The target is an SRPBCC family protein from Mycobacteriaceae.

Target sequence: MATELRYDRWFLPLSVPLGLGPKHSVVRVQDGTLSVKFGWGFDAAIPVSSITDAKPSSERVLSWGAHGFRGRWLVNGSSKGIVEMTINPPARARVMGMPTKLKQLYVSVTDPDALIKAVTAKA

Starting minibinder sequence: SPDEEAAEELAAWMQRFLGGMYKSKRSALRMIRYLRRKVRRVKHREFRRRALRALSIMEGWARAR

A model of the two together, with the target as the first chain:
């Protein structure tokens, strides 16, 4: 399964010059692993077996890019299509190349229902 | 670590700056100056290179407003 990070049209021209645009971004579930990359700003490879919950987020977001604290990360180019995922055991991620532990991820994608289905569709 | 702290600070501020959530031109330029100082001390070479480049681009945008 593959979808894309969602980029609002106003955010797109800002993200591209910074190396954070869609050409350098990935949201893909393959071989039991969810890969999330936001240019050079964030990347994670999350075992689907570690995703204990995945649902649409009702949280209102007022920021764009990558932001986090204590293992909770929001990765978005849009305030829409946000999927909230709980991850246990914590997964390894990199924020601008620096290692961090990922316990919860909010990611804005073009097809949130497909992502939720792909990470929760196990027997 | 100081490198991880710098990355988290830059990420948080860039997120707000790119969303237009900054108080003023003067405040944005002051934060860029502060972040350059922090980033220059980071040991991780690729991060330092990309972060300084991004800060220079954002500085140009802030000055043009």
């Amino acid at each position: 399964m593959a979808t894309e990070l969602r980029y609002d049209r106003w955010f797109l021209p800002l993200s591209v010059p910074l190396g954070l645009g869609p050409k350098h971004s990935v949201v893909r579930v393959q071989d039991g692993t969810l890969s999330v990359k936001f240019g050079w700003g964030f990347d994670a490879a999350i075992p689907v077996s570690s995703i204990t919950d995945a649902k649409p987020s009702s949280e209102r977001v007022l920021s764009w890019g990558a932001h986090g604290f204590r293992g909770r990360w929001l990765v978005n180019g849009s305030s829409k299509g946000i999927v909230e995922m709980t991850i246990n055991p914590p997964a390894r991620a990199r924020v601008m190349g620096m290692p961090t532990k990922l316990k919860q991820l909010y990611v804005s994608v073009t097809d949130p229902d497909a992502l939720i289905k792909a990470v929760t569709a196990k027997a | 670590s100081p490198d991880e702290e710098a990355a988290e600070e830059l990420a948080a501020w860039m997120q707000r700056f790119l969303g237009g959530m900054y108080k003023s031109k003067r405040s944005a330029l002051r934060m860029i100056r502060y972040l350059r100082r922090k980033v220059r001390r980071v040991k991780h070479r690729e991060f330092r290179r990309r972060a300084l480049r991004a800060l220079s681009i954002m500085e140009g945008w802030a000055r043009a407003r």

All structures and binding effects here are computed predictions, so experiments might show something different.

## R50L

Does the R50L variant of the binder enhance binding to the target?

No, it sharply reduces predicted binding. Arg50, in the binder's third helix, rests against target Trp40, whereas the leucine variant cannot be placed reliably on the target. This site may suit a flexible, charged side chain better than a branched hydrophobic one. The starting design remains the parent.

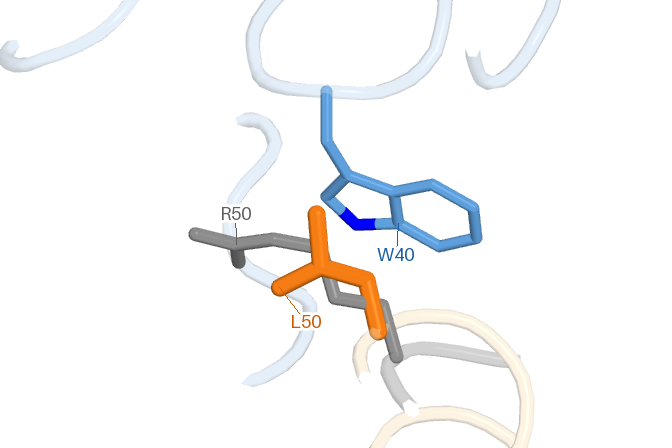
R50L beside target Trp40, with the old side chain gray, the new one orange and target residues blue. Dashes in these pictures mark polar contacts in a single prediction; a bond that most other predictions lack is treated as absent in the text.

## A12N

Does A12N reduce the binder's affinity for the target?

No, it raises the predicted affinity. Ala12, in the binder's first helix, only grazes target Ala66 and His67. Asparagine sits against His67 and hydrogen-bonds to the backbone of target Gly68, which probably explains the gain. This variant becomes the parent.

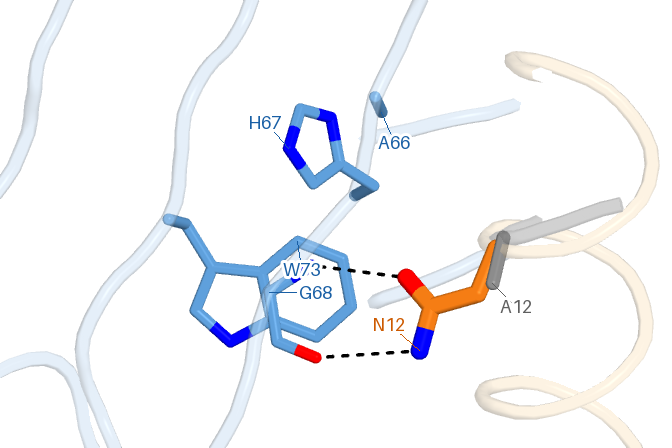
A12N with target Ala66, His67, Gly68 and Trp73.

## A11M

How is A11M expected to bind relative to the parent?

Binding is likely impaired. Binder Ala11, in the first helix, touches target Met96. Methionine keeps that contact and also reaches target Gly41, Ala66 and Val95. The extra contacts bring no net benefit, which suggests that the space is too tight for a long side chain. Alanine stays.

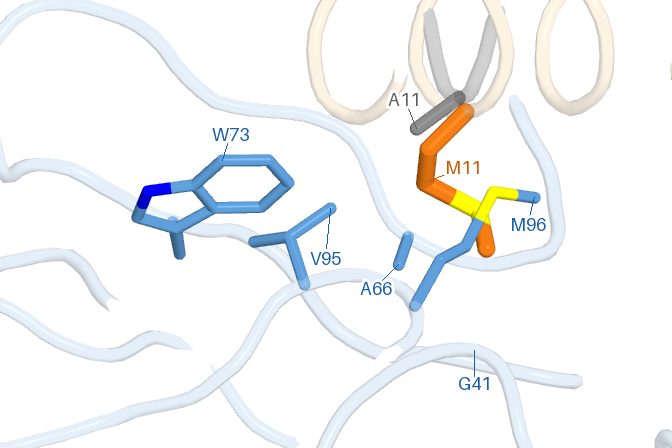
A11M among target Gly41, Ala66, Val95 and Met96.

## L18F

Is L18F favourable or unfavourable for binding?

It is predicted to be unfavourable. Leu18 in the binder's first helix meets the target's Phe11 and Leu18. Phenylalanine adds target Leu14, but binder Met21 loses touch with target Leu62. The rigid ring may fit this hydrophobic patch less comfortably than leucine, which is kept.

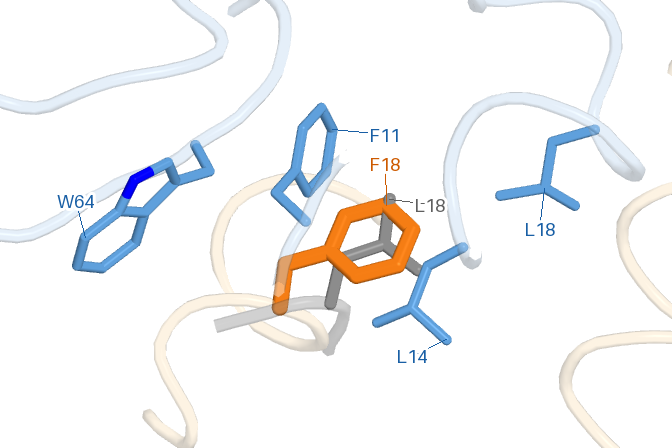
L18F with target Phe11, Leu14, Leu18 and Trp64.

## F47V

Does the F47V variant enhance binding?

No, it reduces modelled binding. Phe47, in the binder's third helix, lies against target Met96 and Met98. Valine touches target Gly97 and Met98 but no longer reaches Met96. A broad aromatic face probably covers the methionines better than a short branch can, and the parent is unchanged.

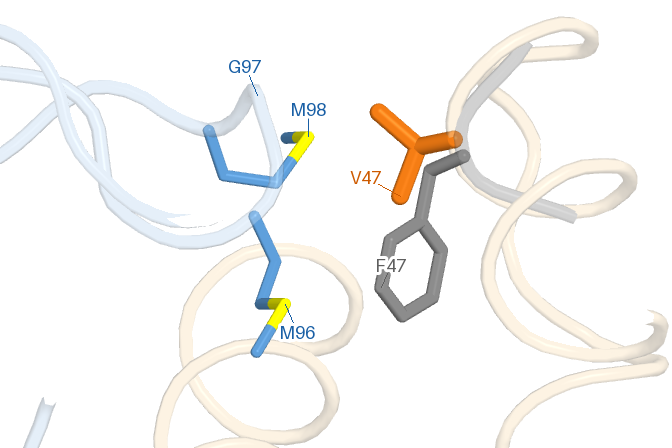
F47V beside target Met96, Gly97 and Met98.

## F47R

Does F47R reduce the binder's affinity?

Yes, predicted affinity falls steeply. Arginine hydrogen-bonds to the backbone of target Gly97 but gives up both methionine contacts. Binder His44 also parts from target Met98, and binder Glu4 from target Pro99. A polar bond seems a poor exchange for hydrophobic packing here, so phenylalanine stays.

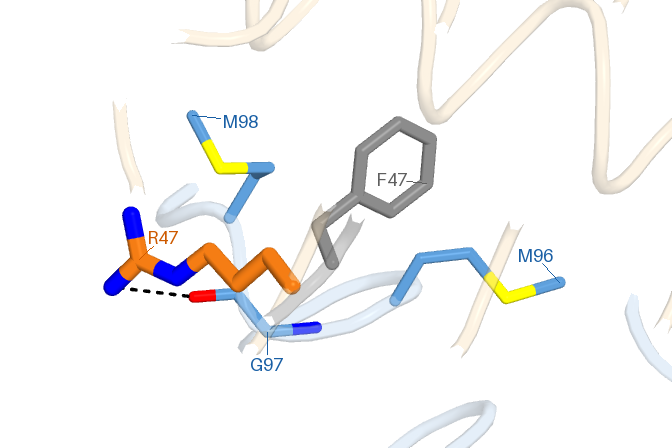
F47R beside target Met96, Gly97 and Met98.

## A7W

What binding outcome is expected for A7W?

Binding is likely to be far weaker than the parent's. Ala7, in the binder's first helix, nestles against target Met98. With tryptophan, no dependable bound arrangement emerges, perhaps because the large ring keeps the helix from approaching the target. The substitution is dropped.

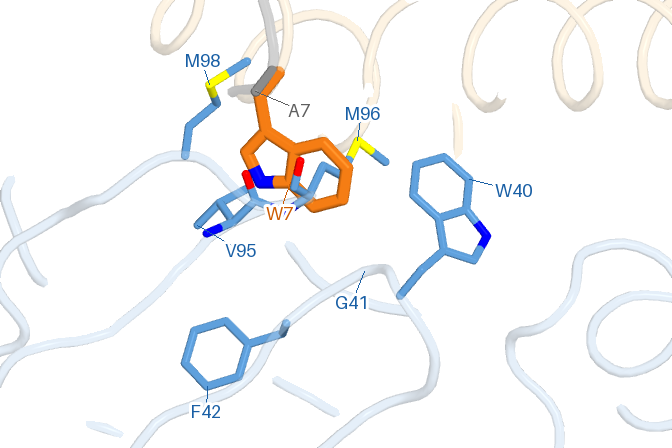
The A7W variant laid onto the parent's pose, near target Trp40, Val95, Met96 and Met98.

## Q15I

Is Q15I favourable or unfavourable for binding?

It is unfavourable in the prediction. Gln15, in the binder's first helix, hydrogen-bonds to target Ser63 and touches His67. Isoleucine contacts the whole target stretch from Ser63 to His67, without that bond. A bulky, branched hydrophobe may sit poorly so near this stretch of backbone. The parent still carries A12N alone.

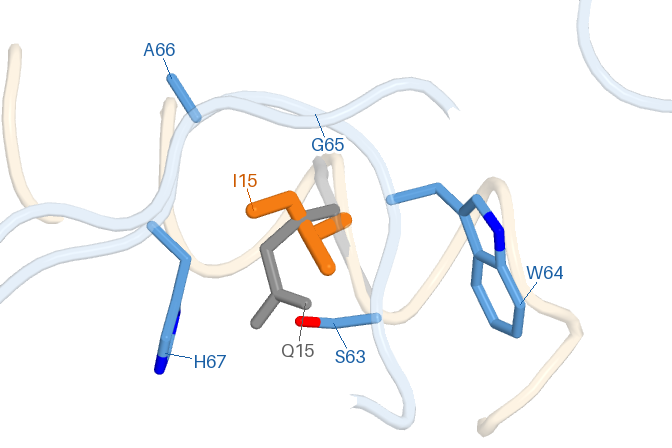
Q15I along target Ser63, Trp64, Gly65, Ala66 and His67.

## L18M

Does the L18M variant enhance binding?

No, predicted binding is essentially unaltered. Like the binder's leucine, methionine meets target Phe11 and Leu18, and it adds target Leu14. Phenylalanine reaches the same residues yet fares worse, so flexibility may be what lets methionine fit. The parent keeps leucine.

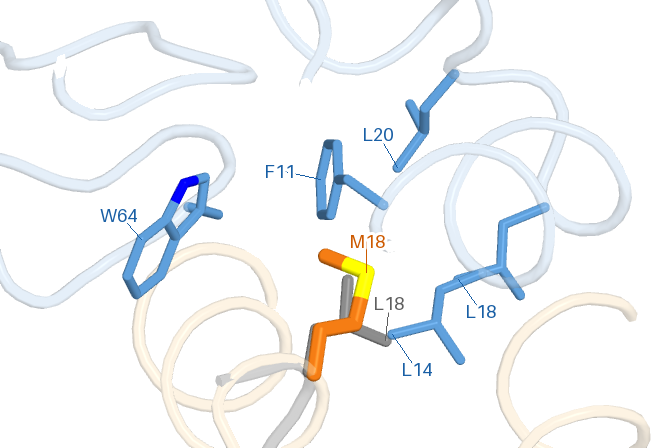
L18M with target Phe11, Leu14, Leu18 and Leu20.

## E4S, M21P and R50G

Do E4S, M21P and R50G together reduce the binder's affinity?

No, they raise the computed affinity, although each position gives up contact. Binder residue 4, in the first helix, leaves target Pro99, loop residue 21 leaves target Leu62, and Gly50 only brushes target Trp40.

The binder also shifts. Its Leu10 and Met14 now meet Trp40, and its Gln15 hydrogen-bonds to the backbone of target Trp64. Meanwhile its Asp3 and Ala7 leave target Met98, and its Glu8 leaves target Trp73. The new seating may account for the gain, but no single substitution can be credited. All three pass into the new parent.

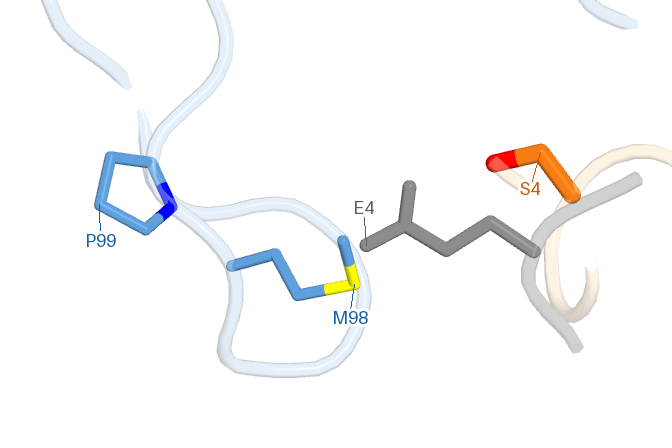
E4S near target Met98 and Pro99.

## G50W

How is G50W expected to compare with this parent?

Binding is likely to be severely impaired. Binder Gly50 has only a glancing contact with target Trp40, and putting tryptophan there leaves the complex without a trustworthy structure. Taken with R50L, this suggests that bulky hydrophobic side chains do not suit the position. Glycine is retained.

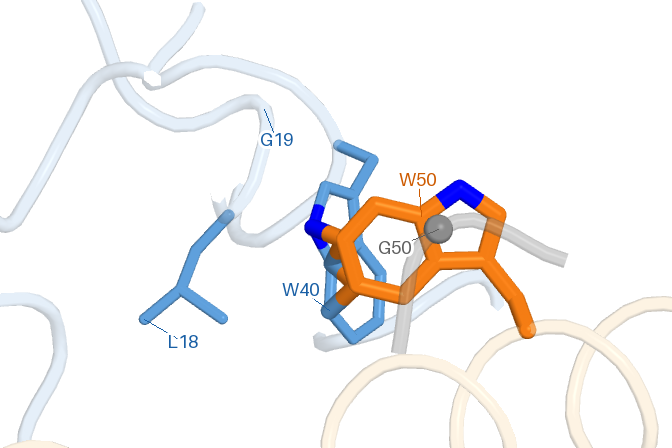
G50W with target Leu18, Gly19 and Trp40.

## F47V in the shifted parent

Is F47V favourable or unfavourable in this background?

It is predicted to be strongly unfavourable. Binder Phe47 now lies against target Trp40, Gly41 and Met96, and the valine variant finds no convincing placement. The penalty is larger than before, so the shifted binder may depend more heavily on the ring. The parent stands.

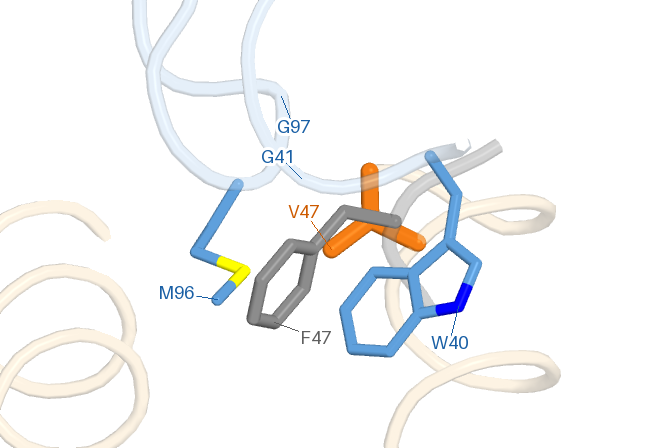
F47V with target Trp40, Gly41, Met96 and Gly97.

## Q15A

Does the Q15A variant enhance binding?

Yes, it enhances predicted binding. In the parent, binder Gln15 touches target Ser63 and hydrogen-bonds to His67 and the Trp64 backbone. Alanine lies against target Gly65 and His67, and its own backbone bonds to that of Trp64.

The binder moves again: its Asp3 and Ala7 regain target Met98, and its Ser4 hydrogen-bonds to the backbone of target Pro99. Its Leu10 and Met14 leave target Trp40, and its His44 leaves target Met96. The small side chain plausibly lets the helix settle closer than glutamine or isoleucine allows. This variant becomes the parent.

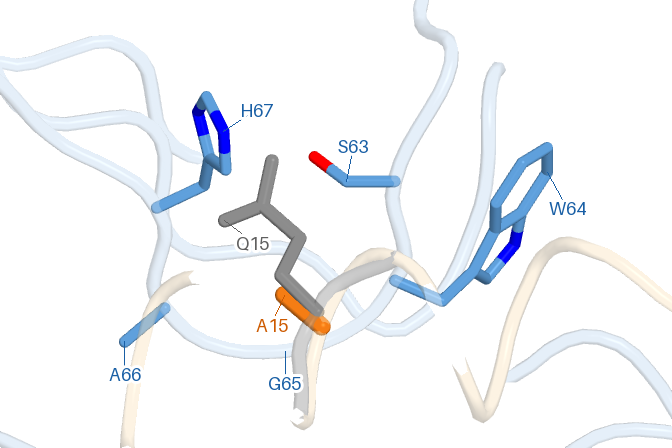
Q15A along target Ser63 to His67, with the old binder laid onto the new pose.

## A11V, V42R and H44D

Do A11V, V42R and H44D together reduce affinity?

Yes, they greatly reduce modelled affinity, and the binder changes position. Its residue 11 trades target Met96 for His67. In the binder's loop, Arg42 leans on target Met98, which valine only skimmed, while Asp44 gives up histidine's Met98 contact, touches target Gly97 and forms a salt bridge with target Arg94.

Binder Glu46 pairs with target Lys37 but also nears the like-charged Asp43. Binder Ser4 loses its bond to target Pro99, and binder Glu8 leaves target Trp73 and Val95. Unseating the first helix may outweigh the new salt bridges, though the blame cannot be assigned to any one substitution. None is kept.

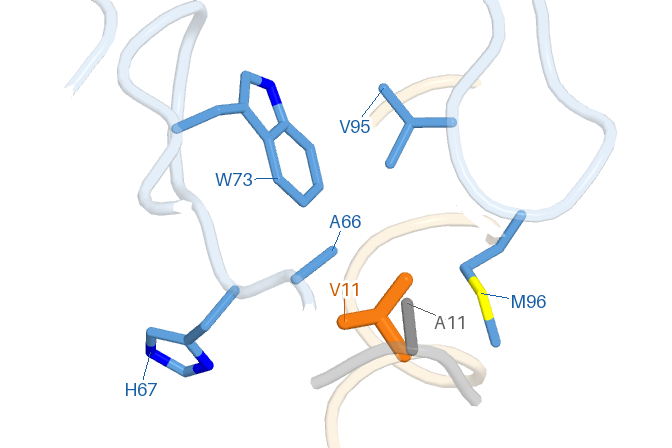
A11V among target Ala66, His67, Trp73, Val95 and Met96.

## A15L

What is the expected outcome of A15L relative to the parent?

Binding is likely to be much poorer. Binder Ala15 fits against target Gly65 and His67 with a backbone bond to Trp64, whereas the leucine variant has no well-defined bound position. As with isoleucine, hydrophobic bulk probably obstructs a close approach. Alanine stays.

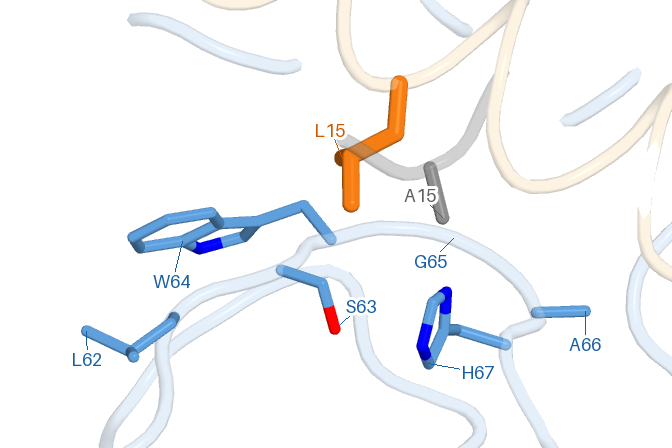
A15L along target Leu62 to His67.

## G50R

Is G50R favourable or unfavourable for binding?

It is predicted to be favourable. Arginine restores the contact with target Trp40 that glycine scarcely makes, and binder Ile57 gains target Pro17. Arginine can lie along an aromatic ring while keeping its charged tip in water, which may distinguish it from leucine and tryptophan here. The earlier gain with E4S and M21P therefore need not have come from R50G. The substitution is kept.

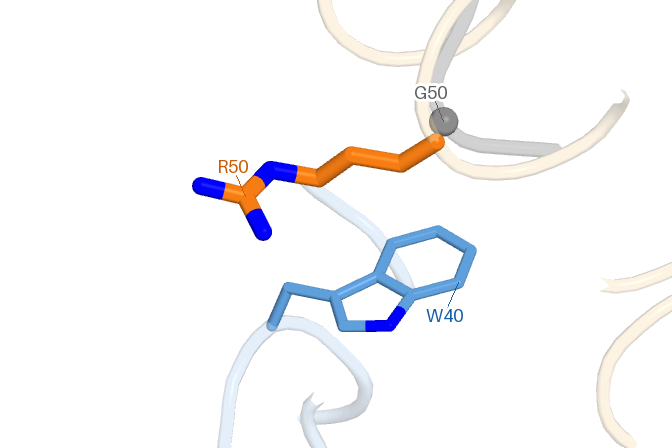
G50R beside target Trp40.

## The resulting design

The best design overall carries E4S, A12N, Q15A and M21P, with the original arginine back at position 50. It is predicted to bind far better than the start, through a confidently modelled interface.

Final sequence: SPDSEAAEELANWMARFLGGPYKSKRSALRMIRYLRRKVRRVKHREFRRRALRALSIMEGWARAR

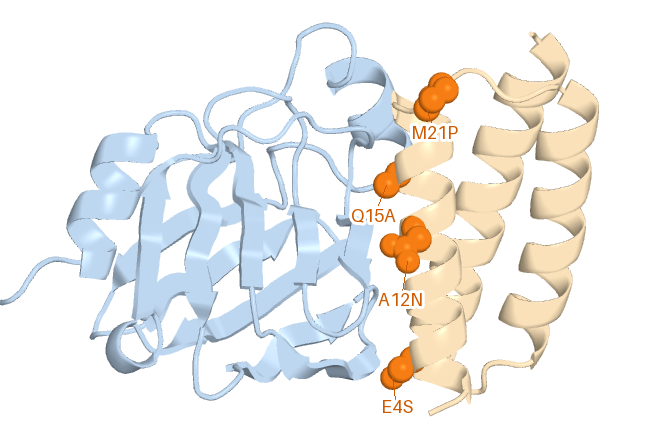
The whole final complex, with the target pale blue, the binder pale orange and side chains that differ from the start as orange spheres.

## What this target wants

The predictions favour a first helix that lies close to the target, with alanine at binder positions 7, 11 and 15. These face target Met98, Met96 and the stretch from Trp64 to His67, respectively. Short polar side chains nearby can reach the target's backbone, as binder Asn12 does at Gly68. Binder Ser4 does likewise at Pro99, although neither its contribution nor that of binder Pro21 is isolated.

Larger side chains are favoured elsewhere. Binder position 47 prefers an aromatic ring against the target's methionines, and position 50 prefers arginine against target Trp40. Position 18 accepts leucine or methionine against target Phe11 and Leu18. Binder Ile57 and Trp61 cover the adjoining hydrophobic patch around target Pro17, but no variant tests them.

The predictions argue against enlarging the binder's close-fitting alanines, replacing its Phe47 with a small or charged residue, placing phenylalanine at 18, or putting a bulky hydrophobe at 50. Extra contacts, even salt bridges, do not by themselves ensure better predicted binding.